# Tuning a nanobody against a DUF559 protein

The target is a DUF559 domain-containing protein from Devosiaceae, possibly a single domain of it. The site combines a β-strand with neighboring helices that carry hydrophobic and acidic side chains.

Target sequence: MNKVALAQQLRLEQTPPERRFWAMLYTFRQSGWHFRRQAPIGPYIVDFVCKRARVVFEIDGESHFSEAGMAADRIRTQYLESRGYRVIRFTNHEVMTSGDGVYVLVSGILDEAGGTPT

Starting nanobody: DVQLVESGGGLVQAGGSLRLSCAASGFTFSRSIMYWGRQAPGKGREWVSGITSDGSLTAYASSVKGRFTISRDNAKNTLYLQMNNLKPEDTALYYCAKLKDRREIRYGDFDNYYWGQGTQVTVSS

Here is the predicted structure of the unmutated complex.
């Protein structure tokens, strides 16, 4: 399965935390921010990306907390950073239970990236 | 050097109110997300409230929503927490916090934030 087809399949199979995060992004999307879900970046498919802001948001399940998962996360993050992306990570639990706080952080990250030059 | 200095804590009876302040320096306060966190005796640190750089969006832990109000004064580089209808379970050391300037941020990892020294709030029954 090529990377485009895999990304399309993953968008169809989104988890409840991923659906909640996407729904939370609605207000930002209506304000002119463009996001992609399950987007290919190099050898990886990321949960969410805003290319204008150079930011990736990742919603991590429990497999990411194993030693192997954390090592893979470090390699993935190093690659994304080498491509100029900032990586912001949330757990499934945080997205489902602390949505207000997640929303505030996302808003702040986008504000910093968008700048307020004057 | 980021500096965060909290004040306004004290002893108050249940049902009372307190207003905490956090004086910030060493960074561009007006462009930074700010948070309040707390740590009760024998418990881990938890976040309480957060506010965007311009103050347009606020967030609260479910345990304090409707009772606490976060605000900021960017001209004075000061963060505030108005705490009303205080309960004994609100007894804690209260901290203000600023997100570190890192390429990778894990939202729930407290090492990703600068923290002040804290101000003690004690609520008697």
């Amino acid at each position: 399965m090529n990377k485009v087809a895999l990304a399309q399949q993953l968008r169809l199979e989104q988890t409840p935390p991923e659906r909640r995060f996407w729904a939370m992004l609605y207000t930002f999307r209506q304000s002119g921010w463009h996001f992609r879900r399950q987007a290919p970046i190099g050898p990886y498919i990321v949960d969410f990306v805003c290319k204008r802001a150079r930011v990736v948001f990742e919603i991590d399940g429990e497999s990411h907390f194993s030693e192997a998962g954390m090592a893979a996360d470090r390699i993935r993050t190093q690659y994304l950073e080498s491509r100029g992306y900032r990586v912001i990570r949330f757990t499934n639990h945080e997205v489902m239970t602390s949505g207000d706080g997640v929303y505030v952080l996302v808003s702040g990250i986008l504000d910093e990236a968008g700048g307020t030059p004057t | 050097d980021v500096q965060l200095v909290e004040s306004g804590g004290g002893l108050v009876q249940a049902g009372g109110s307190l207003r905490l302040s956090c004086a910030a320096s060493g960074f561009t306060f007006s462009r930074s997300i700010m948070y309040w966190g707390r740590q009760a005796p024998g418990k881990g640190r938890e976040w309480v409230s957060g506010i965007t750089s311009d103050g347009s969006l606020t967030a609260y832990a479910s345990s304090v929503k409707g009772r606490f109000t976060i605000s900021r004064d960017n001209a004075k580089n000061t963060l505030y927490l108005q705490m009303n209808n205080l309960k004994p379970e609100d007894t804690a050391l209260y901290y203000c916090a600023k997100l570190k300037d890192r390429r990778e941020i894990r939202y729930g990892d407290f090492d990703n934030y600068y923290w002040g020294q804290g101000t003690q709030v004690t609520v008697s029954s």

Numbering runs sequentially along each chain, without an antibody scheme, and residues belong to the nanobody unless marked as the target's. Initially, CDR3 pairs its backbone with target V87 and R89, while CDR1 and CDR2 rest on the helix around target V104.

All structures and effects here are computed, and none has been confirmed by experiment. Each variant is built on and compared with the best design so far, called the reference.

## CDR3 along the target strand

What does R103T do in CDR3? Predicted binding is improved, and this variant becomes the reference. Arginine lies against target E81 and hydrogen-bonds to the backbone of target G84 and Y85. Threonine trades those bonds for one to E81 itself and keeps the backbone pairing with target V87.

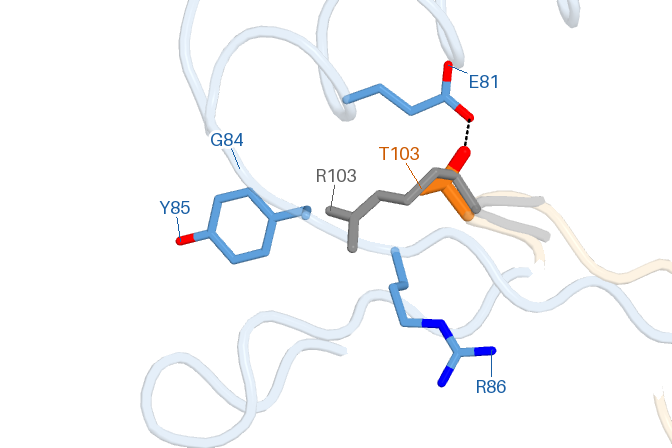
R103T beside target E81, G84, Y85 and R86, with the old side chain gray, the new one orange and target residues blue. These views use one predicted model apiece and draw its polar contacts as dashes; the text counts only contacts that most of the models share.

What if arginine returns alongside a CDR1 mutation, in I33V/T103R? Predicted binding is essentially unchanged, so the reference stays. Residue 33 moves from target L105 and G108 to V104, and residue 103 loses its hydrogen bond to target E81. R31 gains a bond to the backbone of target D111, so gains and losses may cancel.

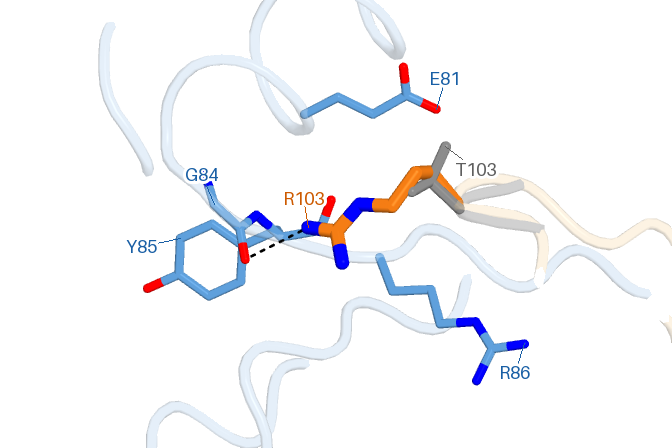
T103R near target E81, G84, Y85 and R86.

How does I105D fare in the middle of the paired segment? It ranks far lower, and the nanobody has no reliable placement. Isoleucine touches target I88 while its backbone bonds to target V87 and R89. Burying a charge in this hydrophobic spot is probably costly.

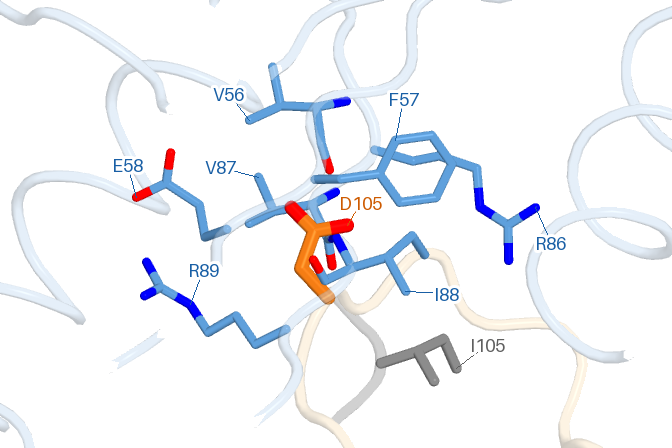
I105D overlaid on the reference pose, near target V87, I88 and R89.

What follows from T52V/R106I, in CDR2 and CDR3? Predicted binding is reduced. Valine settles against target V104, which threonine only grazes. Isoleucine still touches target R89 but cannot replace arginine's salt bridge to target D60, a plausible cause that the pair does not isolate.

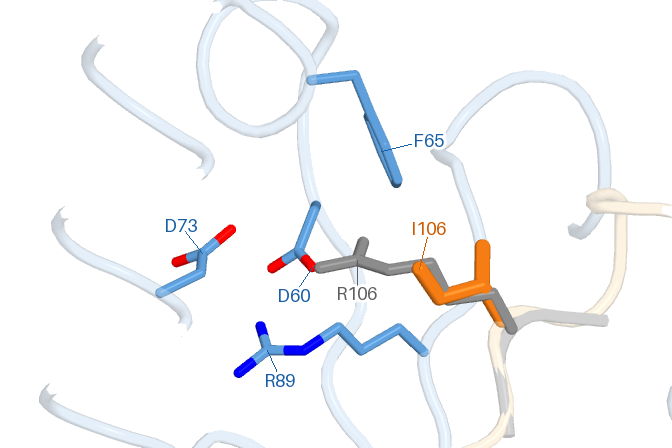
R106I among target D60, F65, D73 and R89.

How does the CDR3 pair R102L/G108E compare? The calculation disfavors it. Leucine preserves the backbone bond to target R86. Glutamate gives up glycine's backbone bond to target E94 and presses a negative charge against that acid, which suggests repulsion.

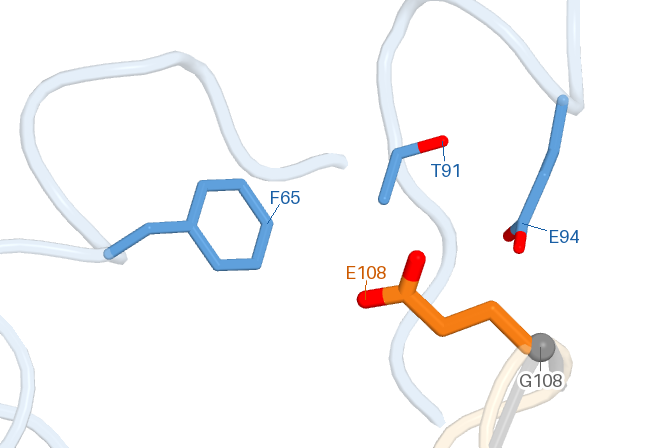
G108E near target F65, T91 and E94.

What happens with an aromatic ring, in T103F? It is predicted to be harmless but no better, so threonine stays. Phenylalanine loses the hydrogen bond to target E81, lies against target E81 and R86, and retains the pairing with target V87. That backbone link may matter more than any particular side chain.

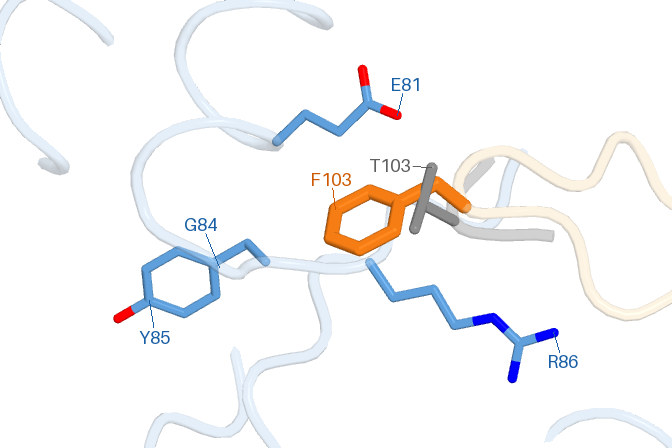
T103F beside target E81, G84, Y85 and R86.

What comes of replacing two arginines, in R102F/R106D? Predicted binding is sharply reduced, with no dependable pose. R102 bonds to target R86 through its backbone, whereas R106 uses its charge to engage target D60. Aspartate would face that acid with a like charge, though phenylalanine may share the blame.

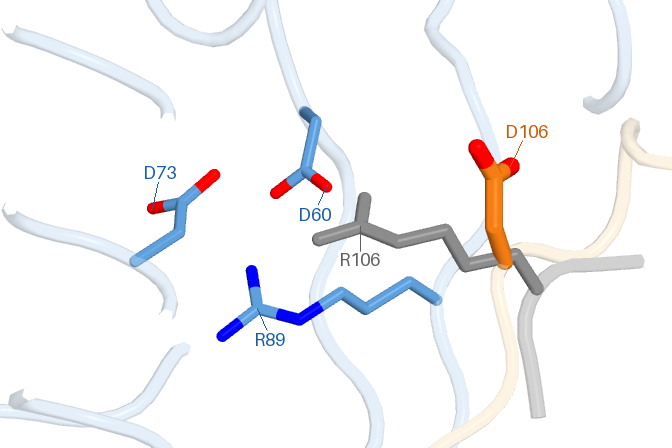
R106D superimposed on the reference pose, with target D60, D73 and R89.

Where does R31L/I105W rank? Far lower, and the complex is too uncertain to read. In the reference, R31 merely brushes target G115, while I105 sits against target I88. Tryptophan may be too bulky there, although the CDR1 mutation could also contribute.

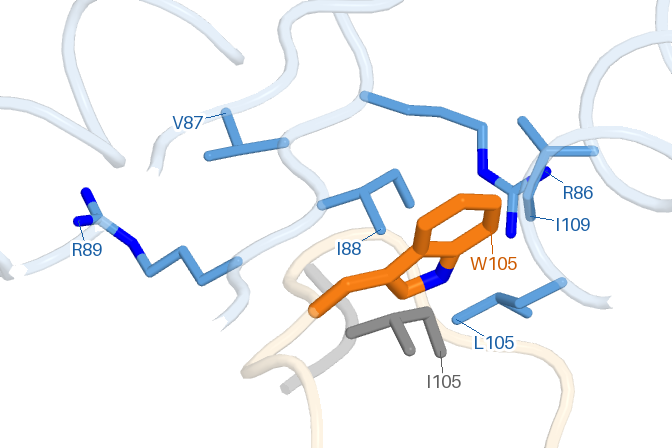
I105W laid onto the reference pose, near target I88, L105 and I109.

## The helix face and the flanks of CDR3

What is the effect of the conservative pair L57V/R102K? Predicted binding is greatly improved, and both mutations enter the reference. Residue 57 still touches target Y103, and residue 102 still bonds to target R86. Elsewhere, I33 and Y35 gain contact with target V104 and Y35 bonds to the backbone of target G101, while K65 loses its salt bridge to target D100. Closer seating on the helix may explain the gain, but neither mutation can be credited alone.

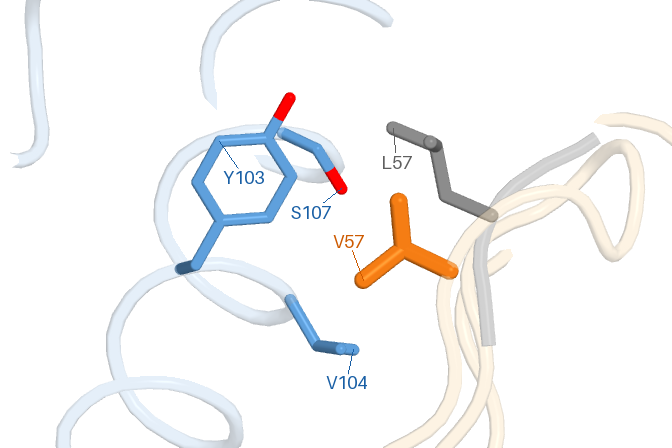
L57V beside target Y103, V104 and S107.

How about Y35V/T103L? It is strongly disfavored, and no convincing pose emerges. The pair removes the hydroxyls that bond Y35 to the backbone of target G101 and L105, and T103 to target E81. Since phenylalanine is tolerated at 103, losing that last bond seems an insufficient explanation.

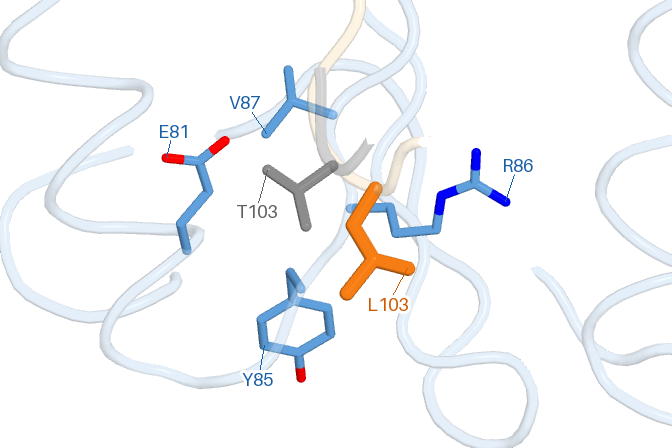
T103L overlaid on the reference pose, near target E81, Y85, R86 and V87.

Does a long, charged side chain in CDR2, T52R, make a difference? Predicted binding is about unchanged, and the reference stands. Residue 52 leaves target V104 to bond with target S107 and touch target G108. The K65 salt bridge returns, but I33 and Y35 lose their recent gains, perhaps an even trade.

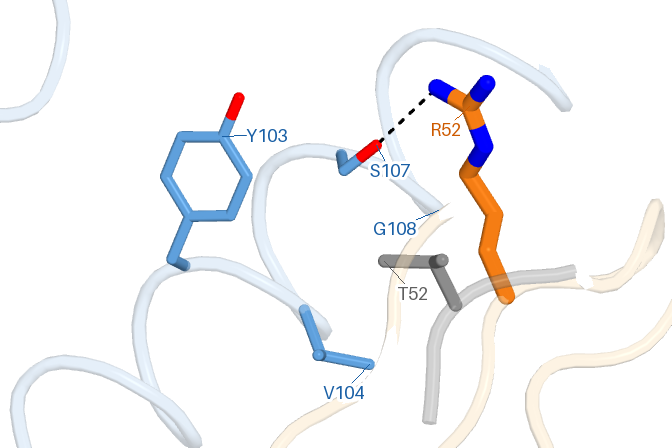
T52R with target Y103, V104, S107 and G108.

What does R106K/G108I bring? Predicted binding is greatly reduced, and the pose shifts. Lysine keeps the charge yet finds no stable partner, whereas arginine bridges to target D60 and D73. Residue 108 leaves target E94 for target Y103 and V104. Either mutation could be displacing the loop.

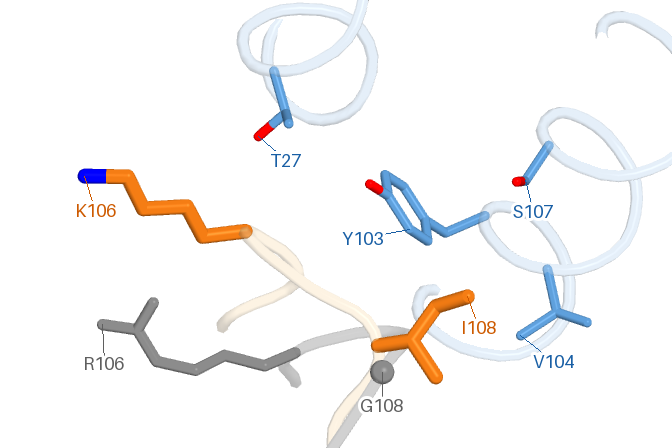
R106K/G108I with the earlier binder laid onto the variant's pose, near target T27, Y103, V104 and S107.

And Y35N/G50D, spanning CDR1 and CDR2? It ranks higher and becomes the reference. Aspartate rests against target V104, which glycine scarcely reaches, and Y107 gains contact with target S98. However, asparagine makes no lasting contact, R106 loses its bridge to target D73, and G108 loses its bond to target E94. The contacts do not readily explain this gain.

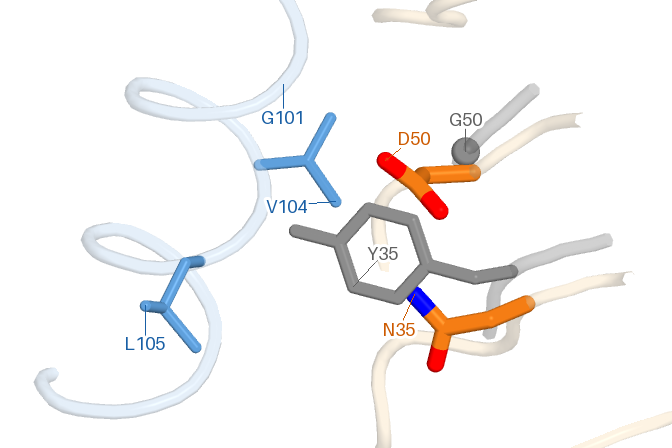
Y35N/G50D near target G101, V104 and L105.

What results from V57L/T103P? The pair is predicted to be very harmful and leaves the placement uncertain. Both leucine and valine at 57 can contact target Y103, so suspicion falls mainly on proline. It lacks a backbone NH and could disrupt the pairing with target V87.

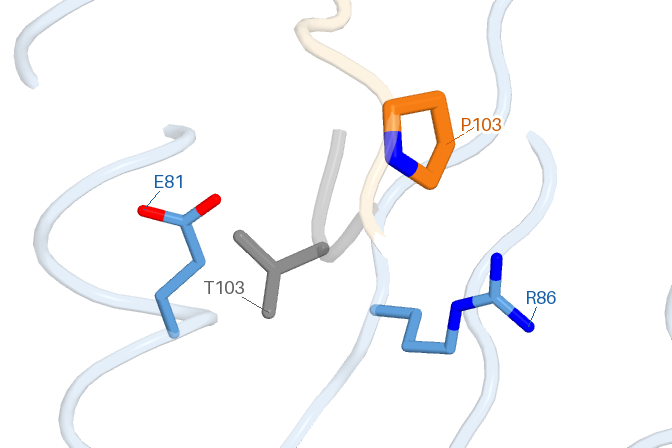
T103P superimposed on the reference pose, beside target E81 and R86.

## CDR1 and CDR2 near target D111

How does R31N fare on its own? It ranks far lower. In this reference, arginine hydrogen-bonds to the backbone of target D111, near the helix end. Asparagine holds no steady contact, probably because it is too short.

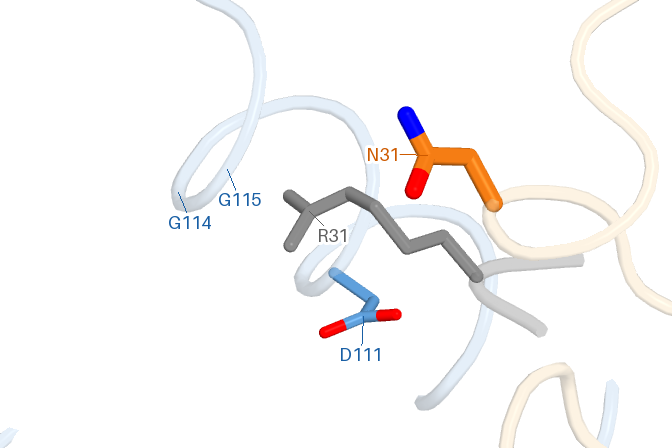
R31N near target D111, G114 and G115.

What does S53Y do nearby? Predicted binding is reduced. Serine hydrogen-bonds to target D111, while tyrosine only leans against it. A small hydroxyl side chain appears to suit this acid better than a large ring.

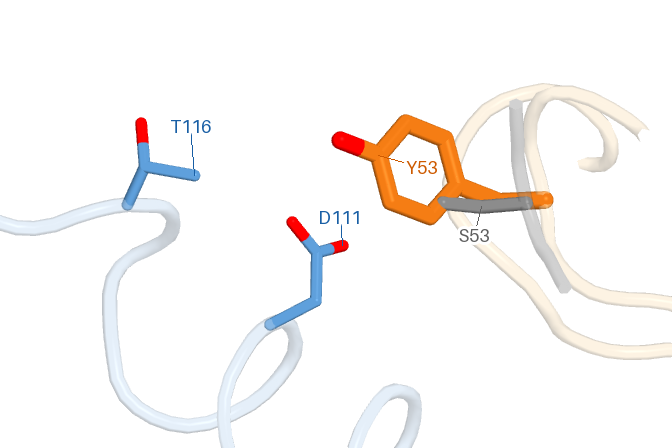
S53Y beside target D111 and T116.

How does the calculation treat R31D/V57L? It strongly disfavors the pair. Aspartate loses arginine's bond to target D111, while leucine still touches target Y103. R106 regains target D73, but T52, L99 and Y107 each lose some packing. Given the R31N result, losing arginine is probably the main cost.

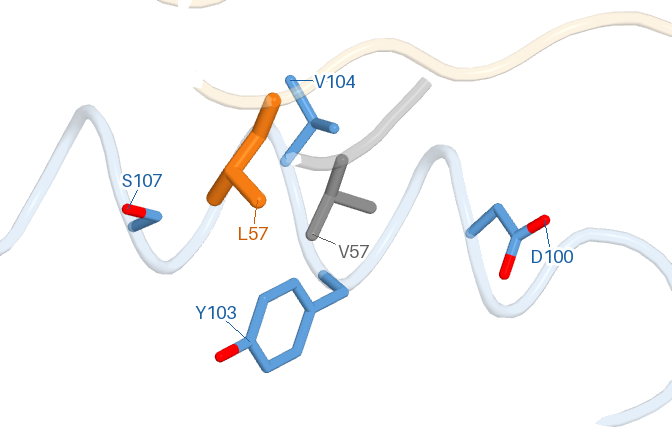
V57L among target D100, Y103, V104 and S107.

## The interface as a whole

The best design carries Y35N/G50D/L57V/R102K/R103T. It ranks far higher than the start, and its interface is predicted with confidence.

Final nanobody: DVQLVESGGGLVQAGGSLRLSCAASGFTFSRSIMNWGRQAPGKGREWVSDITSDGSVTAYASSVKGRFTISRDNAKNTLYLQMNNLKPEDTALYYCAKLKDKTEIRYGDFDNYYWGQGTQVTVSS

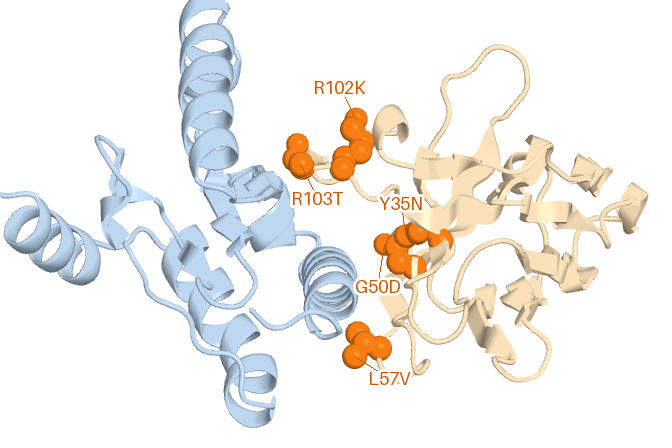
The final complex, with the target pale blue, the binder pale orange and side chains that differ from the start as orange spheres.

The predictions favor a CDR3 that pairs with the target strand through residues 103, 105 and 107. Threonine or phenylalanine serves at 103, isoleucine at 105 fits against target I88, and arginine at 106 meets target D60. Y107, never mutated, covers a largely hydrophobic patch including target F90, V102 and L105.

Along the helix, they favor a long arginine at 31 and a small hydrogen-bonding serine at 53, both facing target D111, with modest side chains against target Y103 and V104. Position 52 also tolerates arginine. V57 with K102, and N35 with D50, are supported only as pairs.

The calculations argue against aspartate at 105, short replacements at 31 and tyrosine at 53. Paired mutations also suggest avoiding proline at 103, tryptophan at 105, and replacement of R106 or G108.